# Designing a nanobody against a VOC family protein

The target is a VOC family protein from Actinomycetes. Its site combines aspartate-rich loops with strands bearing hydrophobic side chains, a histidine and a glutamate.

Target sequence: MILRHITIDAGNPYELAQFWSTVTGWPIADGDAPGDDEVLVVAPEPLPGLLFIAVPETKTVKNRVHIDWVPDRTRDEEVDHLLSLGATVHEDHRQPDGRGWVTLHDPEQNEFCIERSKSERDSA

Starting nanobody: QLQLVESGGGLVQAGGSMRLSCAASGSIILSNMGWHRQAPGKQRELVAAIILDETSYDDSVKGRFTISRDNTKNTVYLQMNSLKVEDTAVYYCARLGYIHMTASYWGQGTQVTVSS

Structure prediction before any mutation:
């Protein structure tokens, strides 16, 4: 069994894919374009791609599955970067001792978490 | 946007062979690809596909047609052998969706005419 894609329903697949392509540094698949109903952000092997699929529904309740990310830069630098890209803070779980995470909303209100970077964890 | 351009069609005698090519304007390595055909007065039908790197064929062409691709040239091929008059149609290359196998992009088509 192979986890091929994490599929995310979207009102605008290409625009949401652009957000996640910018955040991850992973490219949008060649040949995918604005207005396409299915847009793929290509992950490095062996990670699953992020597949965005057009749906008419808007999000009305919190997701019961969300993705946790370990950033390359520090957690706080990544959070600031995400805010500049149009993400919003949903819940801030950072502790005074540097532990914890931040839960954000992407531009289509999907919850995701930013954890401490590997180097921040190794320094603790 | 991805553009698809078919070539290689024309007139061929029954029992003959022909190879169609479909050049893509970008990478197709991650794409599901198909060849469809439309005979006069009929609906467009899928005749061959590459889905997750596996080939599949309509029963009417099994053993006679072979779909393949060259990812370095961004090109899909349809090798057609033992052609029949019933194979006469406009042949279209298509890119199919990742999950839903609905064609998302079409070429303009190439005419194949099989004479008896």

All structures and binding effects here come from computer models, not measurements. Numbering is sequential along each chain, and mutations are always in the binder. Each step modifies the reference, the best design so far.

## CDR2 and CDR3

Problem 1. Leu52 touches target Arg4, while Ile99 meets target Glu38, Leu51 and Ile53. What happens with tyrosine in place of Leu52 and histidine in place of Ile99?

Solution. The variant is predicted to bind more tightly and becomes the reference. Tyr52 adds contact with target His5, while His99 gives up target Leu51. The aromatic ring's reach may help, though either mutation could be responsible.

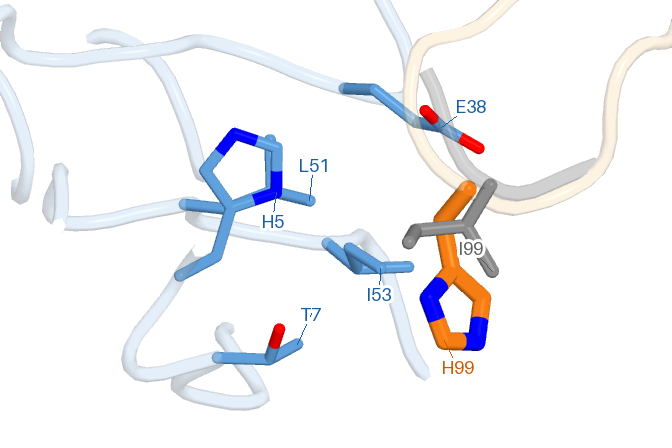
Histidine (orange) in place of Ile99 (gray), with target Glu38, Leu51 and Ile53 (blue). The close-ups each come from a single predicted structure, whose polar contacts are dashed; the text goes by what most predictions agree on, which may be fewer bonds.

Problem 2. Arg95 forms salt bridges with target Asp32 and Asp36 and hydrogen-bonds to the target's Gly31 backbone. Tyr105 also hydrogen-bonds to target Asp36. What about asparagine in place of Arg95 and isoleucine in place of Tyr105?

Solution. The predicted effect is strongly negative, so the reference stays. No reliable binding arrangement emerges, plausibly because the acidic loop loses both a positive charge and a hydroxyl partner.

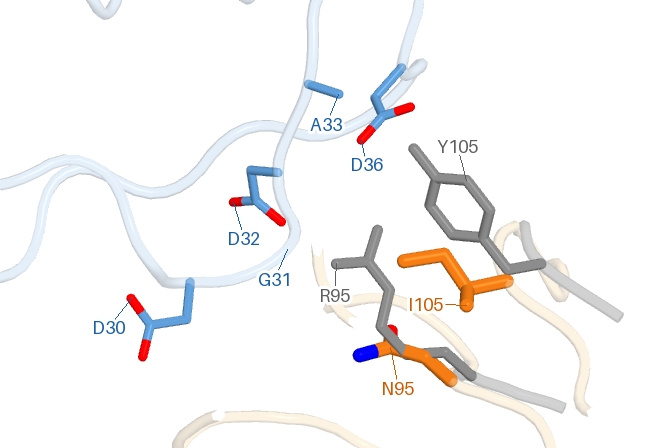
Asparagine and isoleucine in place of Arg95 and Tyr105, with target Asp32 and Asp36.

Problem 3. Gly97 only grazes target Glu38, and Tyr52, Arg95 and Tyr105 have the partners described above. What follows from phenylalanine in place of Tyr52, lysine in place of Arg95, arginine in place of Gly97 and serine in place of Tyr105?

Solution. The set is expected to hurt greatly and is dropped. The binder's placement is uncertain. Lysine keeps the charge but may not reproduce arginine's spread of hydrogen bonds, although four mutations obscure the cause.

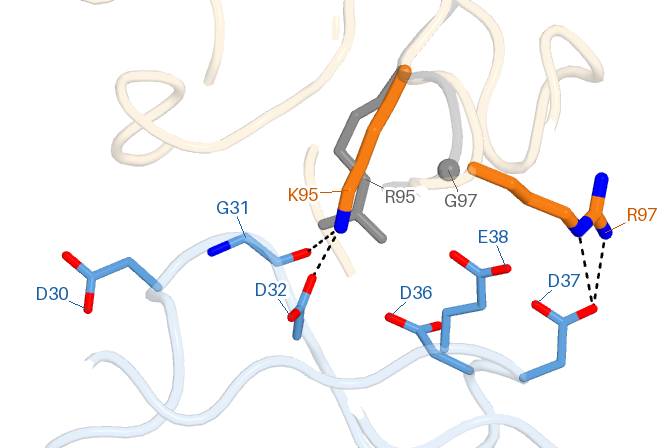
Lysine and arginine in place of Arg95 and Gly97, with target Asp32, Asp36 and Glu38.

## CDR1 and CDR3

Problem 4. Leu30 in CDR1 rests against target Val42, and Gly97 skims target Glu38. How does the binder fare with glutamate in place of Leu30 and arginine in place of Gly97?

Solution. The modelled interaction gets stronger, and both mutations are kept. Glu30 touches target Leu40 and Val42. Arg97 forms a salt bridge with target Asp37 and lies against Glu38, though binder Arg95 loses its bond to target Gly31. The new charge pair plausibly contributes.

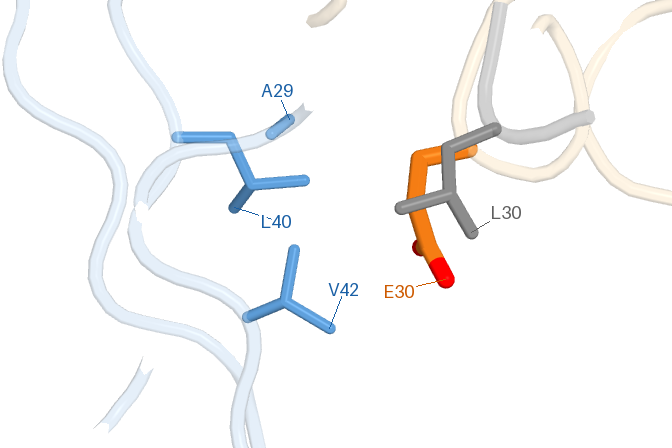
Glutamate in place of Leu30, with target Ala29, Leu40 and Val42.

Problem 5. Ser27 touches target Asp30 and makes a backbone hydrogen bond with it. Tyr98 hydrogen-bonds to target Asp32 amid His5, Glu38, Leu40 and Leu51. What about glycine in place of Ser27 and arginine in place of Tyr98?

Solution. Predicted binding is about the same, and the reference stays. Arg98 forms salt bridges with target Asp32 and Glu38, but binder Gly27 and His100 lose backbone hydrogen bonds. Gains and losses may cancel.

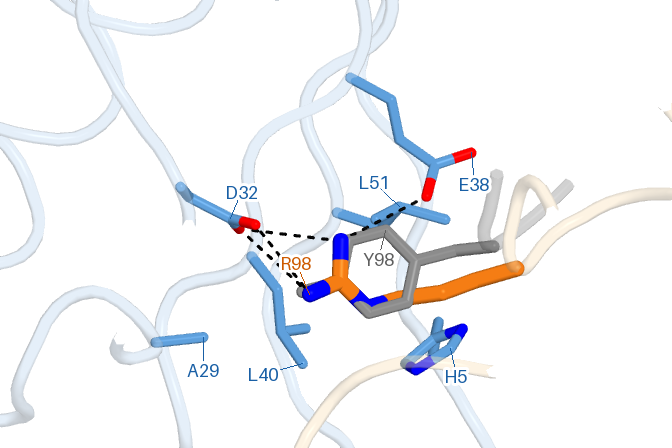
Arginine in place of Tyr98, with target Asp32, Glu38 and Leu40.

Problem 6. His99 contacts target Glu38 and Ile53, and Tyr105 engages target Asp36. What comes of leucine in place of both His99 and Tyr105?

Solution. This variant is predicted to bind more weakly and is set aside. Leu99 keeps the backbone bond to target Glu38 but loses Ile53, and Leu105 has no lasting partner. Leucine's inability to hydrogen-bond to target Asp36 may matter.

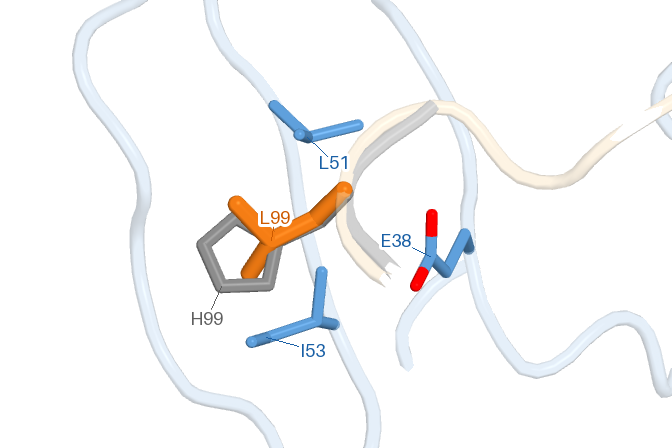
Leucine in place of His99, with target Glu38, Leu51 and Ile53.

## The centre and rim of the interface

Problem 7. Binder Asp53 and Met101 lack steady target contacts, while Ser27 and Tyr98 sit as before step 5. What happens with glycine in place of both Ser27 and Asp53, arginine in place of Tyr98 and tyrosine in place of Met101?

Solution. The predicted effect is positive, and all four enter the reference. Arg98 again bridges target Asp32 and Glu38, and Gly27 retains the backbone bond to target Asp30, while His99 loses its bond to target Glu38. Comparison with step 5 points to Gly53, Tyr101 or both, perhaps acting with the other mutations. Neither steadily touches the target, so contacts do not explain their role.

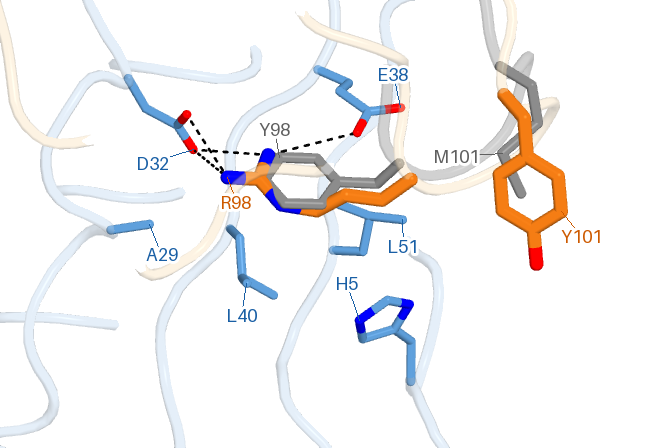
Arginine and tyrosine in place of Tyr98 and Met101, with target Asp32 and Glu38.

Problem 8. Tyr52 lies against target Arg4 and His5, and Arg95 holds target Gly31, Asp32 and Asp36. What about glutamine in place of Tyr52 and asparagine in place of Arg95?

Solution. The modelled interaction gets much weaker, and neither is kept. No dependable pose is found. Short, neutral asparagine probably cannot span the two aspartates.

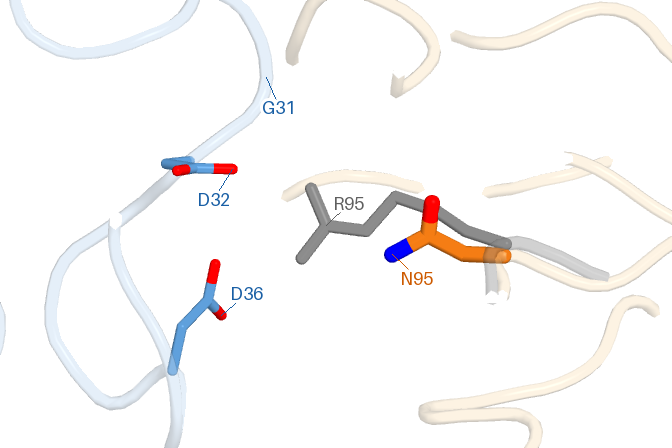
Asparagine in place of Arg95, laid onto the reference's pose, with target Gly31, Asp32 and Asp36.

Problem 9. Arg95 pairs with target Asp32 and Asp36, and Arg97 with target Asp37. What follows from tyrosine in place of both Arg95 and Arg97?

Solution. The pair is expected to hurt badly and is discarded. The complex cannot be modelled with confidence. Removing positive charges beside these aspartates is the likely cost.

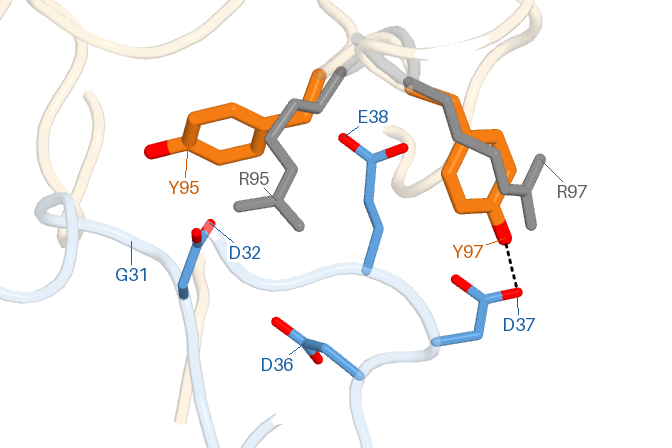
Tyrosines in place of Arg95 and Arg97, with target Asp32, Asp36 and Asp37.

## CDR1 and the strand-facing positions

Problem 10. Gly27 has a backbone bond to target Asp30, and Glu30 touches target Ala29 and Val42. What comes of serine in place of Gly27 and isoleucine in place of Glu30?

Solution. The variant is predicted to bind far more weakly, so the reference stands. Ser27 keeps the bond, but Ile30 merely brushes target Ala29. Binder Tyr52 loses target His5, and Arg95 its salt bridge to target Asp36, suggesting that CDR1 influences how the other loops sit.

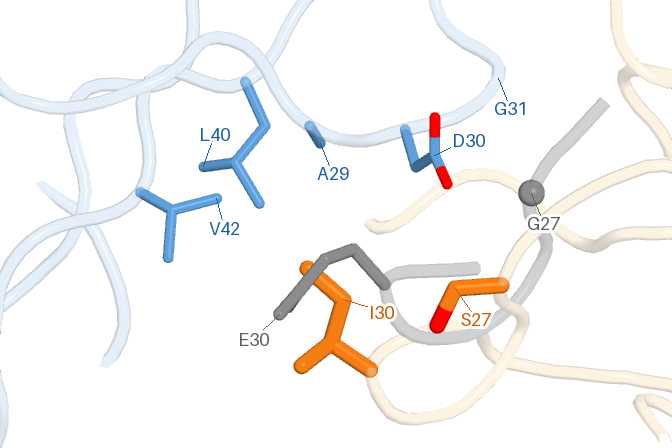
Serine and isoleucine in place of Gly27 and Glu30, with target Ala29, Asp30 and Val42.

Problem 11. Gly27 meets target Asp30, while Arg98 bridges target Asp32 and Glu38. What about tyrosine in place of Gly27 and asparagine in place of Arg98?

Solution. The predicted effect is sharply negative, and both are dropped. The binder's position is unresolved. Asparagine cannot form salt bridges, and tyrosine may crowd CDR1.

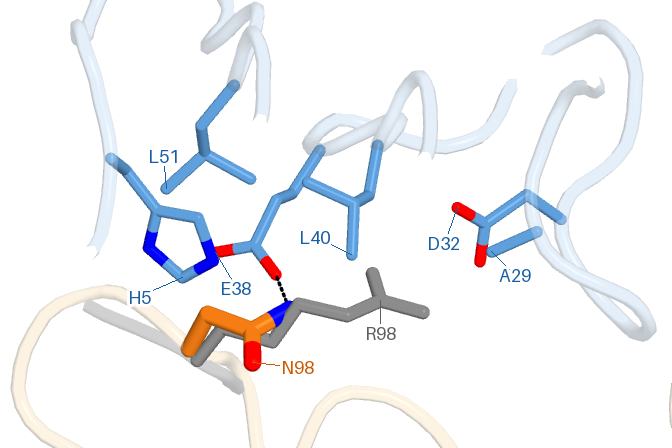
Asparagine in place of Arg98, with target Asp32, Glu38 and Leu51.

Problem 12. Gly27 meets target Asp30, Tyr52 covers target Arg4 and His5, and Arg95 and Arg98 share target Asp32. What happens with tyrosine in place of Gly27, tryptophan in place of Tyr52, asparagine in place of Arg95 and phenylalanine in place of Arg98?

Solution. The modelled interaction gets far weaker, leaving the reference unchanged. No trustworthy arrangement appears. Aromatic bulk presumably cannot make up for the lost charge pairs.

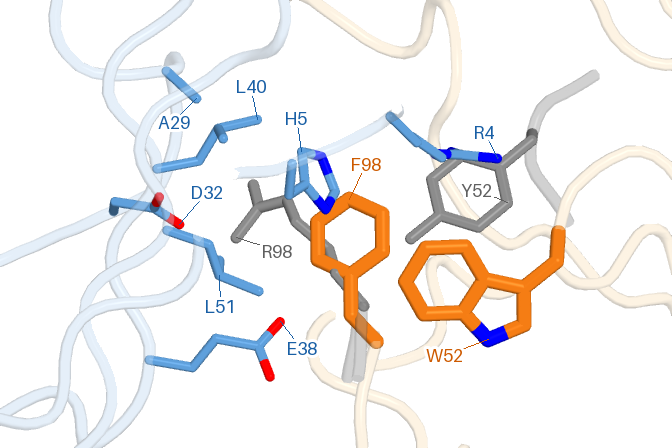
Tryptophan and phenylalanine in place of Tyr52 and Arg98, with target Arg4, His5 and Asp32.

Problem 13. Gly27 and Tyr52 keep those partners, while Arg97 and Arg98 engage target Asp37, Asp32 and Glu38. What follows from serine in place of Gly27, leucine in place of Tyr52, glycine in place of Arg97 and tyrosine in place of Arg98?

Solution. Restoring these starting residues is expected to hurt greatly, and none is kept. Leu52 misses target His5, and the salt bridges from binder positions 97 and 98 vanish. Tyr98's hydrogen bond to target Asp32 seems insufficient compensation.

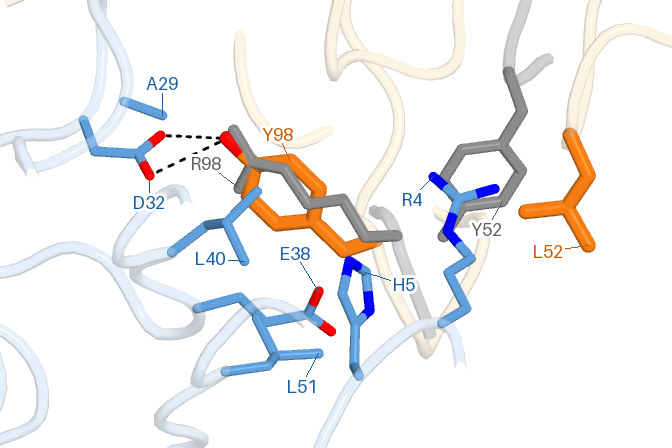
Leucine and tyrosine in place of Tyr52 and Arg98, with target Arg4, His5 and Asp32.

Problem 14. Glu30 touches target Ala29 and Val42, and His99 rests on target Ile53. What about valine in place of Glu30 and leucine in place of His99?

Solution. The variant is predicted to bind much more weakly and is set aside. The binder shifts: Val30 meets target Gly31, and Gly27 loses its bond to target Asp30. Leu99 still touches target Ile53, so the disturbance may originate in CDR1.

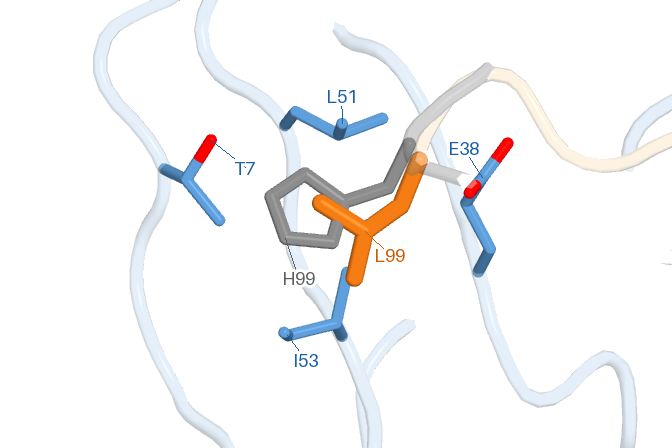
Leucine in place of His99, with target Glu38, Leu51 and Ile53.

Problem 15. Gly27 bonds to target Asp30, and His99 contacts target Ile53. What comes of serine in place of Gly27 and arginine in place of His99?

Solution. The predicted effect is strongly negative, and the reference holds. Ser27 touches target Asp30 without the backbone bond. Arg99 lies against target Ile53 with no salt bridge, perhaps leaving its charge poorly accommodated.

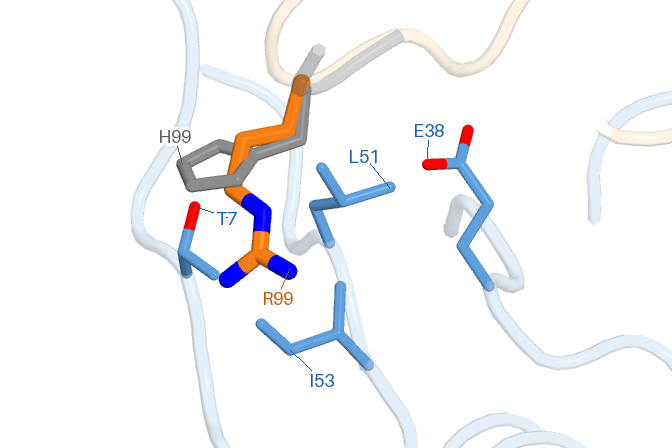
Arginine in place of His99, with target Glu38, Leu51 and Ile53.

Problem 16. Glu30 meets target Ala29 and Val42, and Arg98 pairs with target Asp32 and Glu38. What happens with leucine in place of Glu30 and tyrosine in place of Arg98?

Solution. The modelled interaction gets much weaker, and both are discarded. Leu30 finds no steady partner and Tyr98 forms no salt bridges. Binder Gly27 and Tyr105 also lose their bonds to target Asp30 and Asp36, suggesting a looser fit along the acidic loop.

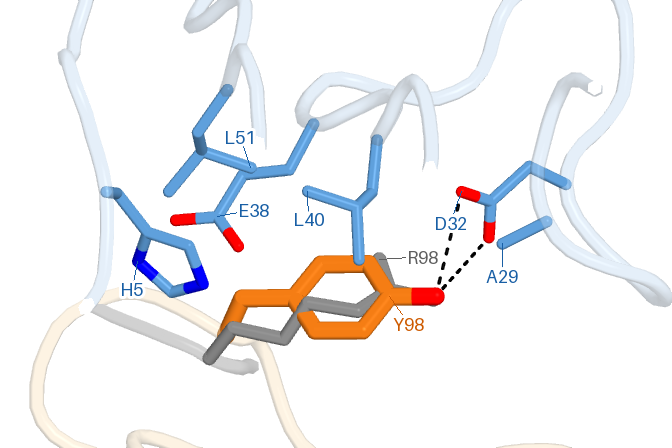
Tyrosine in place of Arg98, with target Asp32, Glu38 and Leu40.

## The whole interface

The best design comes from step 7. It carries Gly27, Glu30, Tyr52, Gly53, Arg97, Arg98, His99 and Tyr101, and is predicted to bind far more tightly than the start, with moderate confidence in the modelled interface.

Final nanobody: QLQLVESGGGLVQAGGSMRLSCAASGGIIESNMGWHRQAPGKQRELVAAIIYGETSYDDSVKGRFTISRDNTKNTVYLQMNSLKVEDTAVYYCARLRRHHYTASYWGQGTQVTVSS

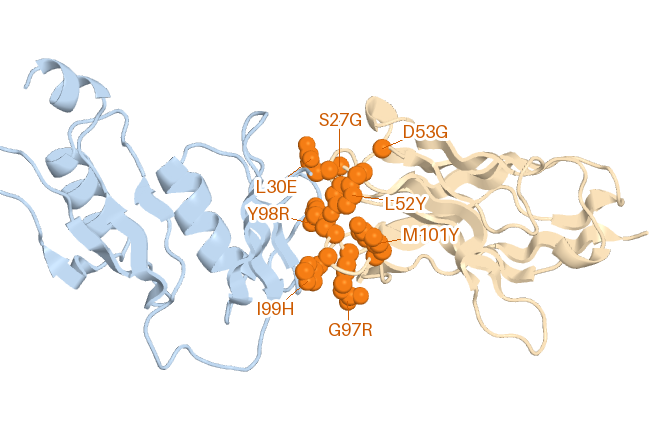
The final complex, with the target pale blue, the binder pale orange and side chains that differ from the start as orange spheres.

The predictions favor CDR3 arginines that face specific target carboxylates: Arg95 at Asp32 and Asp36, Arg97 at Asp37, and Arg98 at Asp32 and Glu38. Around them, they favor Tyr105 hydrogen-bonding to target Asp36, Tyr52 against target Arg4 and His5, His99 beside target Ile53, and a small residue at position 27 with Glu30 in CDR1.

Since no mutation is tested alone, these preferences are inferences. The predictions argue against replacing Arg95, even with lysine, against aliphatic side chains at binder positions 30, 99 and 105, and against arginine at position 99, where it finds no acidic partner.